Mutating a minibinder against Listeria Lmo0379

The surface of the Listeria protein Lmo0379 covered by this binder was a patch of strands, loops and a short helical stretch, with aromatic side chains lying among polar and charged ones. The 93-residue minibinder met it mainly with its second helix, the loop that followed, and its third and fourth strands.

Target sequence: MFKIIESKIKSQGQLSYFKDSHEFISEPRINSDTTILVGYIYIGFDSEYNESTQIWGFHHDFNWKSSKLTPPKFIQGKIILNEDFINPGESKRIGAANSWETIYDESSGWLRFGGVNNSVETCYVEFFPNTIMGIDENGDITELWLCPTLK

Starting binder sequence: RTFFERLAEVKDLVDVDLKVEQLDDNEYKVKIEAPDDEEAFDAVFAFMDIFAEESGGSHIEPSMKKSGNKKKVKLSSRNLKLILDIDIDDDDD

The two are predicted to dock like this:
């Protein structure tokens, strides 16, 4: 479903979480014509190269679990949407996220939204500042690791 | 079941008071009175699910505007618009 391209070029911008609206916002806005919905978080992809852009959307904090988190080893790069999976101008929900939980580490500011039983084969890609996607050996998303600026 | 009826049935899923209004052929508004922020967002998520199904996989552009105890969520797709006017009764301190 998803593929990874490693890139040494770092994306620029800021991921924010607005407590009062329970909303992730990435700035500056990058045009995205195709989206994948993970819970109620949108992951954007451009129409030209099907490359990941940024996230936005809703993610309430009512049941976040507090725990110490160490983010995984990750690479810089982009996520590529399989062109047969979704057409430009469409949105698709990832059903696996329905059972996911959120763990937040207040000391580091890192947040994990994901399922249990992560494979050691999972690759982690930072595709926007402080915005990391985990993708397993089947090309399926396993988790999001986010370190937003709180607003 | 019509889209109007699906929206109205959210009252059976979430503990909020709601009133559904059709503004135009493809534009709907729901006024929501919620007892707290948690119930308000349970409602928002239920409406987002219904909206996504009715939009047939079209790209959805959500937005939120906040003013005091009121929140307005707009959901837009190529063929459908839904406005959620949310009033949170937060006077129980």
């Amino acid at each position: 479903m998803f593929k990874i391209i490693e890139s040494k070029i770092k994306s620029q911008g800021q991921l924010s979480y607005f407590k009062d609206s329970h909303e992730f916002i990435s700035e500056p806005r990058i045009n995205s014509d195709t989206t994948i919905l993970v819970g109620y978080i949108y992951i954007g992809f451009d129409s030209e190269y099907n490359e990941s852009t940024q996230i936005w959307g809703f993610h309430h904090d009512f049941n976040w679990k507090s725990s110490k988190l160490t983010p995984p080893k990750f690479i810089q790069g982009k996520i590529i949407l399989n062109e047969d999976f979704i057409n430009p101008g469409e949105s698709k929900r990832i059903g696996a996220a329905n059972s996911w939980e959120t763990i937040y580490d207040e000391s580091s500011g890192w947040l994990r939204f994901g399922g249990v039983n992560n494979s050691v084969e999972t690759c982690y890609v930072e595709f926007f500042p402080n915005t990391i996607m985990g993708i397993d050996e089947n090309g399926d998303i396993t988790e999001l690791w986010l370190c937003p600026t709180l607003k | 079941r019509t889209f109007f009826e699906r929206l109205a049935e959210v009252k059976d899923l979430v503990d909020v008071d709601l009133k559904v209004e059709q503004l135009d052929d493809n534009e709907y508004k729901v006024k929501i009175e919620a007892p707290d922020d948690e119930e308000a967002f349970d409602a928002v998520f239920a409406f987002m699910d219904i909206f996504a199904e009715e939009s047939g996989g079209s790209h959805i552009e959500p937005s939120m505007k906040k003013s005091g105890n009121k929140k307005k969520v707009k959901l837009s797709s190529r063929n459908l618009k839904l406005i959620l006017d949310i009033d949170i009764d937060d006077d129980d301190d």

All structures and binding effects described here were inferred by computation, not observed in experiments. Each trial applied one or more mutations to the best design so far, called the parent.

The first trial made Phe45Glu in the binder's second helix, where the phenylalanine lay against target Tyr40, Phe58 and His60. According to the structural model, the mutation increased binding, and it was carried forward. Glu45 touched only Tyr40, but binder Phe41 now reached target His60, and binder His59 formed a hydrogen bond to the backbone of target Ser32. Removing a bulky ring may have let the neighboring residues settle more closely.

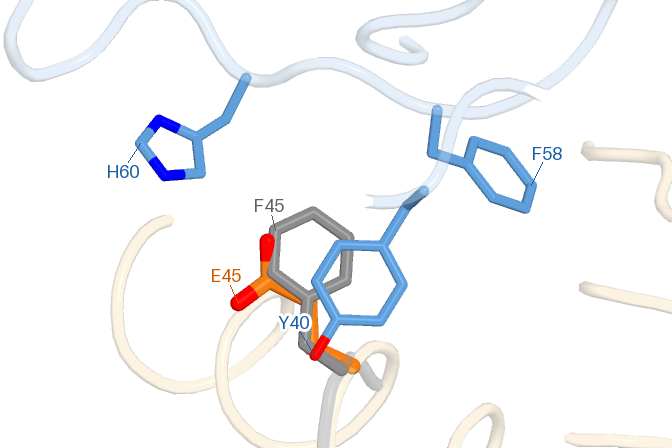
Phe45Glu beside target Tyr40, Phe58 and His60, with the old side chain in gray, the new one in orange and target residues in blue. Each close-up shows one of several predicted models, with close polar atoms joined by dashes; the text goes by what most predictions agree on, which may be fewer bonds.

Asp49Trp changed a residue one helical turn further on, which hydrogen-bonded to target Tyr40 and made a salt bridge with target Arg93. The computed verdict was probably a large loss in affinity. No reliable binding arrangement emerged. Tryptophan cannot supply the negative charge that paired with the arginine, and its bulk may also have been hard to accommodate.

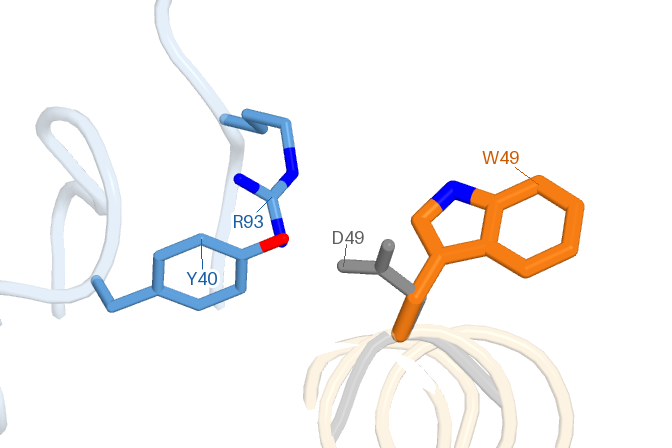
Asp49Trp overlaid on the parent's pose, near target Tyr40 and Arg93.

Lys66Arg, in the binder's third strand, replaced a lysine that formed a salt bridge with target Asp20. Set against the parent, the variant was predicted to roughly match it, and Lys66 stayed. The arginine still touched Asp20, but the salt bridge disappeared, as did the bond from binder His59 to target Ser32. This suggested that the charge pair contributed little.

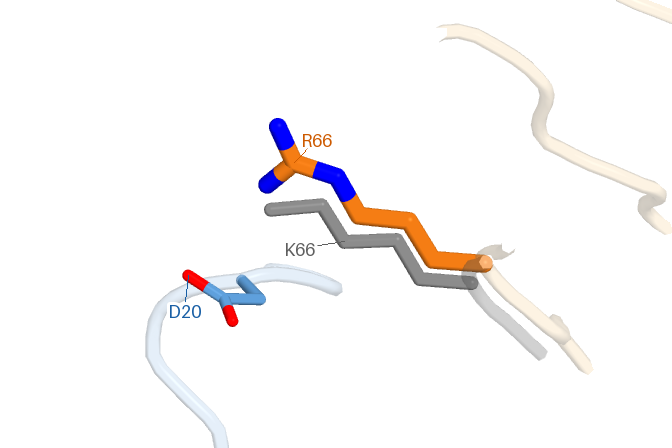
Lys66Arg next to target Asp20.

The next trial combined His59Phe + Pro62Gln + Lys66Leu. The binder's loop histidine had contacted target Ser32, Thr35, Trp56 and Gly89, its proline had rested on target Tyr42, Trp56 and Phe58, and its lysine had paired with Asp20. Applied to the parent, the set was predicted to strongly disfavor binding. The complex could not be modeled with confidence. Losing polar side chains at 59 and 66 may have mattered, but the effects could not be separated.

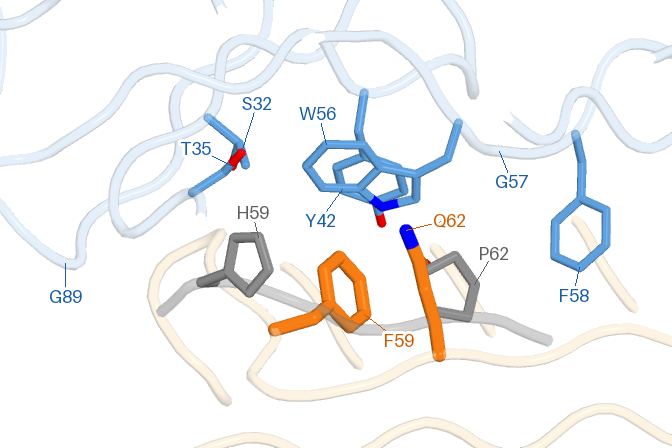
His59Phe and Pro62Gln overlaid on the parent's pose, among target Ser32, Thr35, Tyr42, Trp56, Phe58 and Gly89.

Asp42Tyr + His59Tyr + Pro62Gln revisited the same histidine and proline, and also changed a helix aspartate that had no lasting contact with the target. Modeling suggested that the binder gained affinity, and this variant became the parent. Binder Tyr42 lay against target Phe62. Binder Tyr59 spread across target Asp33, Thr34, Thr35 and Gly89, keeping the backbone hydrogen bond to Gly89, while Gln62 stayed on target Tyr42 and Phe58. Binder Asp37 lost touch with target Phe62, and binder Glu61 lost a salt bridge to target Arg29. The added aromatic surface plausibly outweighed these losses, though no single mutation could be credited. Evidently Pro62Gln was tolerable in this company.

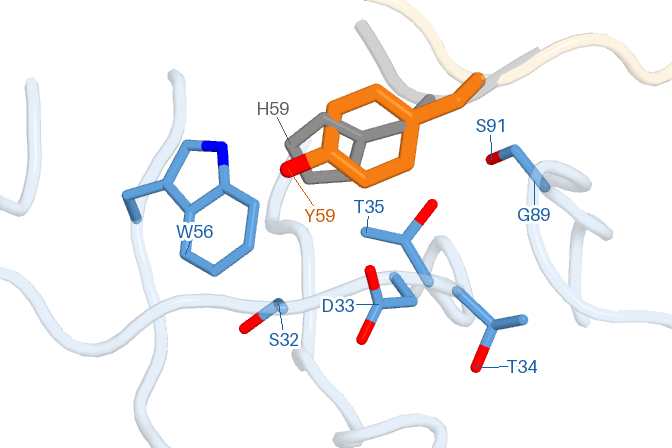
His59Tyr among target Ser32, Asp33, Thr34, Thr35, Trp56, Gly89 and Ser91.

Asp37Lys reversed the charge of a binder helix residue that hydrogen-bonded to target His22. With it in place, the modeled binder appeared to fall far short of the parent. The lysine left His22 and only grazed target Phe62. A short carboxylate can accept a hydrogen bond from histidine, and a long, positive side chain was probably a poor substitute.

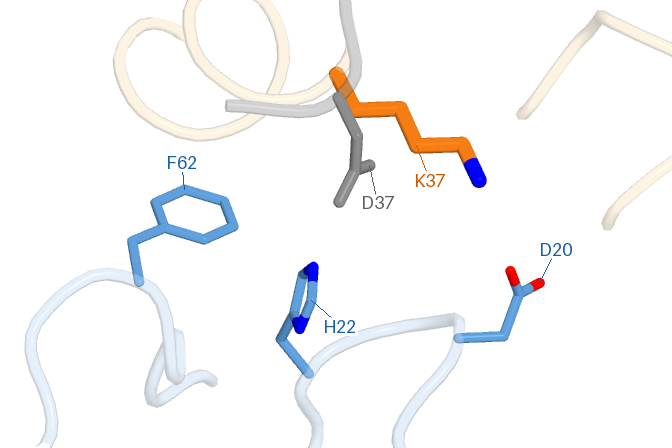
Asp37Lys near target Asp20, His22 and Phe62.

In Val14Lys + Phe47Leu + Met48Gln, only the binder's helix methionine had been in steady contact with the target, lying on Tyr40 and Phe58. The structural model indicated that the set greatly decreased binding. Gln48 touched the same rings and the other two positions remained off the interface, so the contacts did not explain the drop. A polar amide may suit that aromatic surface less well than methionine, or the other mutations may have disturbed the binder's fold.

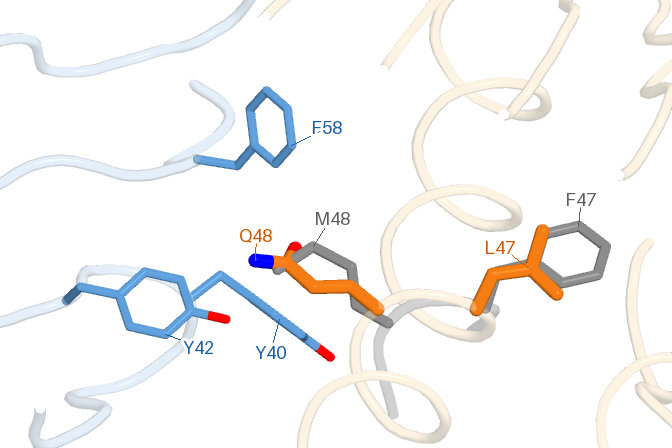
Met48Gln and Phe47Leu, with target Tyr40, Tyr42 and Phe58.

Met64Ser shortened a residue in the binder's third strand that rested on target Ser21 and Phe58. The prediction here was a probable large gain in affinity, and the mutation was kept. Ser64 still touched Phe58 and added a hydrogen bond to target Glu23. Binder Ile60 gained a backbone hydrogen bond to target Ser91, binder Tyr59 packed against target Ser32, and binder Phe41 reached target His59. Binder Lys66 and Lys71 gave up their salt bridge and hydrogen bond, respectively, with target Asp20. The small hydroxyl side chain seemingly found a polar partner while allowing a closer fit elsewhere.

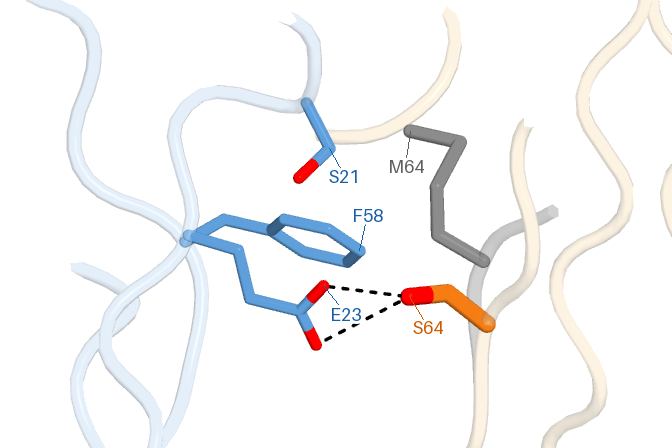
Met64Ser beside target Ser21, Glu23 and Phe58.

Tyr59Gln replaced the binder's loop tyrosine, which by now covered target Ser32 through Thr35 as well as Gly89 and Glu90. Compared with the parent, the variant was expected to perform far worse. Glutamine kept the hydrogen bonds to Ser32 and Gly89 but no longer packed on Ser32, Thr34 or Glu90, and neighboring Ile60 came away from target Ser91. Hydrogen bonding alone was apparently not enough, and the tyrosine's broad ring probably helped seat the loop.

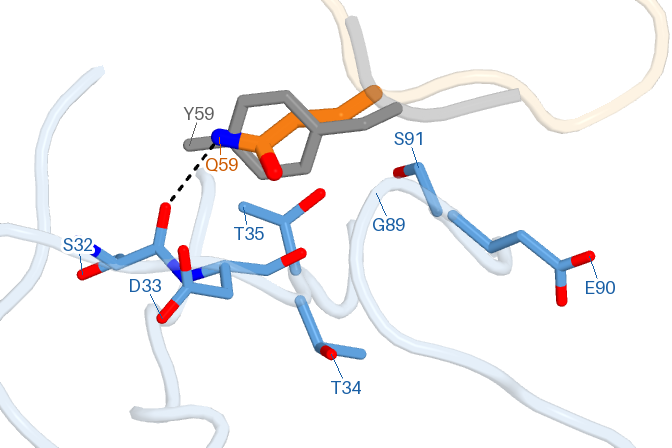
Tyr59Gln among target Ser32, Asp33, Thr34, Thr35, Gly89, Glu90 and Ser91.

Asp37Glu + Phe41Tyr + Met48Lys altered one face of the binder's helix. Asp37 had bonded to target His22, Phe41 had nestled among target His22, Phe58, His59, His60 and Phe62, and Met48 had lain on target Tyr40, Tyr42 and Phe58. In the calculation, these mutations heavily disfavored binding. No dependable pose was found. Placing a charge where methionine met aromatic rings was one plausible cause and lengthening the acid at 37 another, but this trial could not apportion the loss.

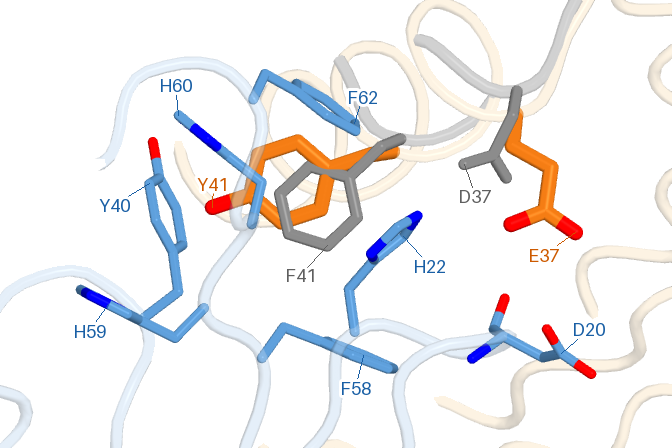
Phe41Tyr and Asp37Glu overlaid on the parent's pose, near target His22, Phe58, His59, His60 and Phe62.

Asp37Ser + Phe41Lys + Asp49Phe changed the same aspartate and phenylalanine, together with the binder's partner for target Tyr40 and Arg93. Modeling suggested that the binder lost much of its affinity. Its placement on the target was again uncertain. The set removed both acids and a central ring at once, and any of those changes might have been costly.

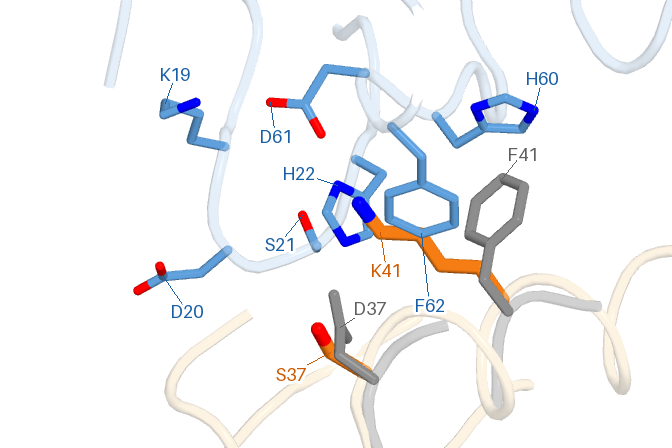
Phe41Lys and Asp37Ser overlaid on the parent's pose, near target Asp20, Ser21, His22, His60 and Phe62.

Gln62Leu exchanged a binder strand residue that touched target Tyr42 and Phe58 and had come to hydrogen-bond with that tyrosine. With leucine in place, the binder appeared in the model to be much weaker than the parent. Leu62 touched both rings but could not make the hydrogen bond, and binder Ile60 lost its hold on target Ser91. Even beside aromatic residues, a polar tip was apparently worth more than extra hydrophobicity.

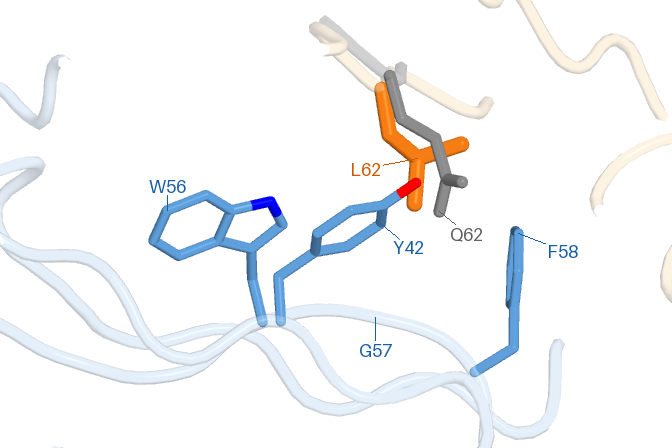
Gln62Leu against target Tyr42, Trp56, Gly57 and Phe58.

Asp49Glu added a methylene group to the binder acid that engaged target Tyr40 and Arg93. According to the model, binding decreased sharply. Glu49 kept both the hydrogen bond and the salt bridge, so its own contacts offered no explanation. Elsewhere, binder Ile60, Lys66 and Lys71 lost their packing on target Ser91, Ser21 and Phe58, respectively. The longer side chain may have preserved its partners by displacing the rest of the binder.

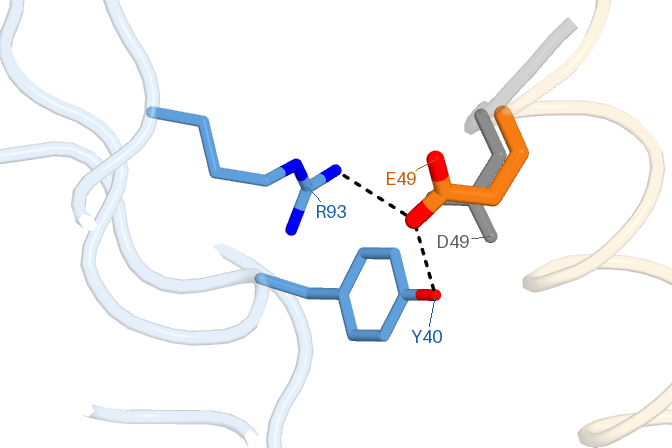
Asp49Glu with target Tyr40 and Arg93.

Glu38Tyr introduced a ring early in the binder's second helix, where the glutamate leaned on target Phe62. The computed result was probably no real difference in affinity, and the parent was retained. Tyr38 touched the same phenylalanine, while binder Lys66 slipped off target Ser21. This position seemed permissive, accepting either an acid or an aromatic side chain.

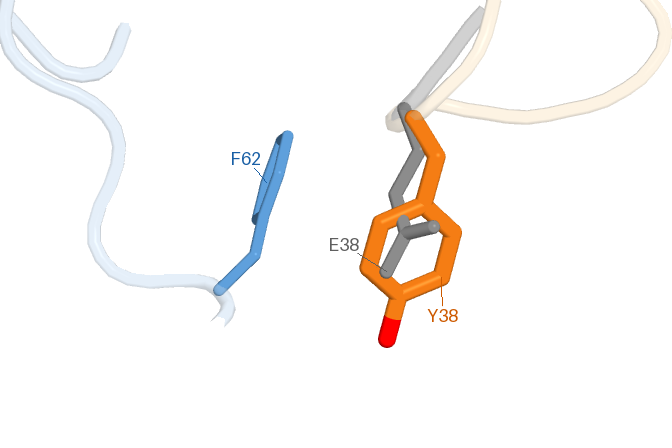
Glu38Tyr beside target Phe62.

Ile60Ala trimmed a binder loop residue that contacted target Tyr42 and Ser91 and made a backbone hydrogen bond to the serine. The variant was predicted to underperform the parent by a wide margin. Alanine still touched target Tyr42 but lost Ser91. Binder Gln62 also lost its hydrogen bond to that tyrosine, binder Tyr59 left target Glu90, and binder Lys66 left target Ser21. The branched side chain probably braced the loop and so positioned its neighbors.

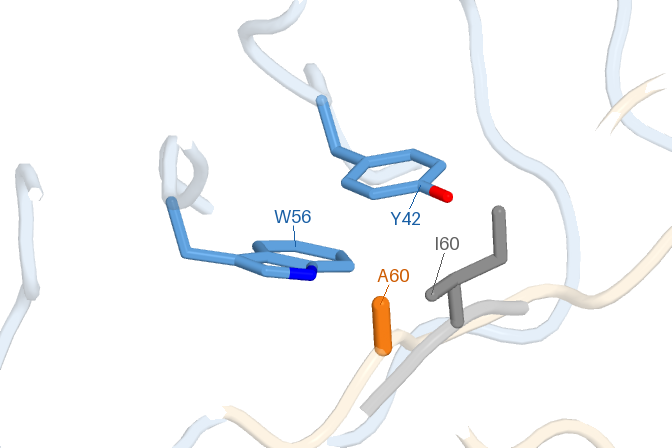
Ile60Ala near target Tyr42 and Trp56, with the parent overlaid on the variant's pose.

Phe41Tyr was then tried alone, at the binder position surrounded by target His22, Phe58, His59, His60 and Phe62. Applied to the parent, it was predicted to favor binding and was carried forward. Tyr41 kept all those neighbors and added a hydrogen bond to the backbone of His60. Binder Tyr42 also reached target His60, although binder Tyr59 no longer packed on target Gly89. The hydroxyl likely supplied a polar anchor without sacrificing the ring's fit. The earlier loss with Asp37Glu + Phe41Tyr + Met48Lys therefore pointed to the other mutations, or to the combination.

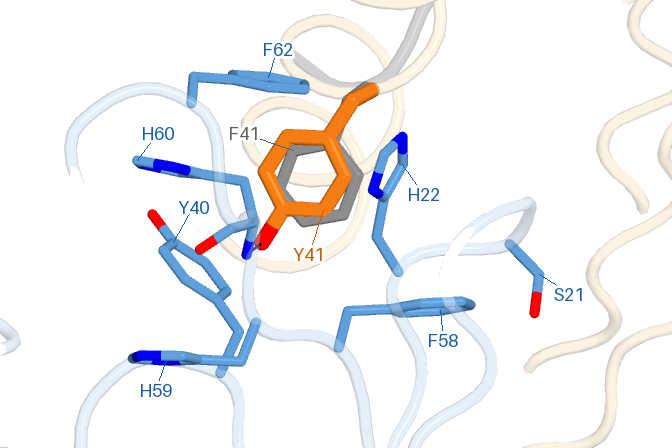
Phe41Tyr among target Ser21, His22, Tyr40, Phe58, His59, His60 and Phe62.

Glu45Asp shortened the binder helix residue that rested on target Tyr40. Modeling suggested a large loss of affinity, and the mutation was not kept. No trustworthy pose remained to explain it. Since the charge was unchanged, glutamate may have offered the right reach, being longer than aspartate yet slimmer than the original phenylalanine. Aspartate is also less favorable within a helix.

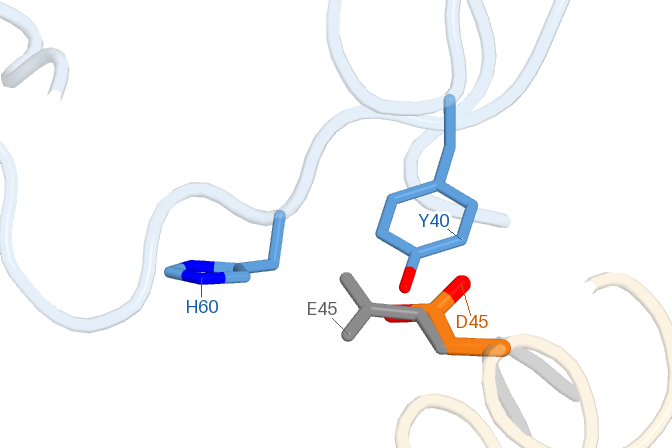
Glu45Asp overlaid on the parent's pose, near target Tyr40 and His60.

The best design overall carried Phe41Tyr + Asp42Tyr + Phe45Glu + His59Tyr + Pro62Gln + Met64Ser. It was predicted to bind far better than the starting design, with a confidently modeled interface.

Final binder sequence: RTFFERLAEVKDLVDVDLKVEQLDDNEYKVKIEAPDDEEAYYAVEAFMDIFAEESGGSYIEQSSKKSGNKKKVKLSSRNLKLILDIDIDDDDD

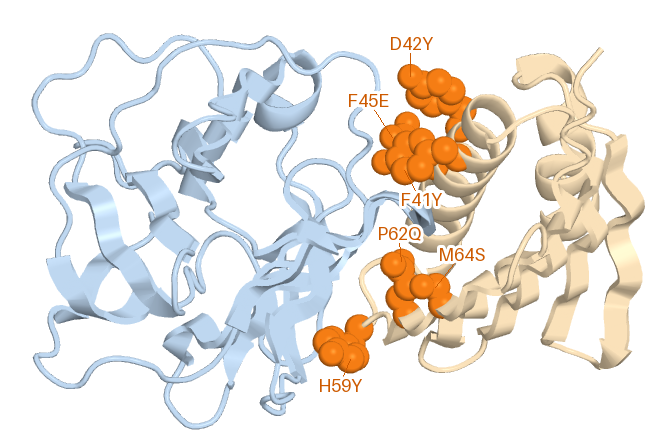
The final complex, with the target in pale blue, the binder in pale orange and the side chains that differ from the start as orange spheres.

Taken together, the predictions favored a binder that covered the aromatic patch around target Phe58 and added well-placed hydrogen bonds. On the helix, they favored tyrosine at 41 to pack there and bond to the target His60 backbone, glutamate at 45 against target Tyr40, and aspartates at 37 for target His22 and at 49 for target Tyr40 and Arg93. Methionine at 48 and tyrosine at 42 also lay on target rings, though neither was tested alone.

In the binder's loop and strand, the predictions favored a broad tyrosine at 59 and a branched isoleucine at 60, with the loop backbone bonded to target Gly89 and Ser91. They preferred glutamine to leucine at 62, where it bonded to target Tyr42, and a small serine at 64 for target Glu23. Binder positions 38 and 66 tolerated the single substitutions tried. The changes to avoid, on this computed evidence, were a positive charge at 37, loss of bulk at 59 or 60, loss of the polar tip at 62, and any replacement tried at 49. Side-chain length mattered along with charge, since exchanging aspartate and glutamate at either 45 or 49 was predicted to cost much of the affinity.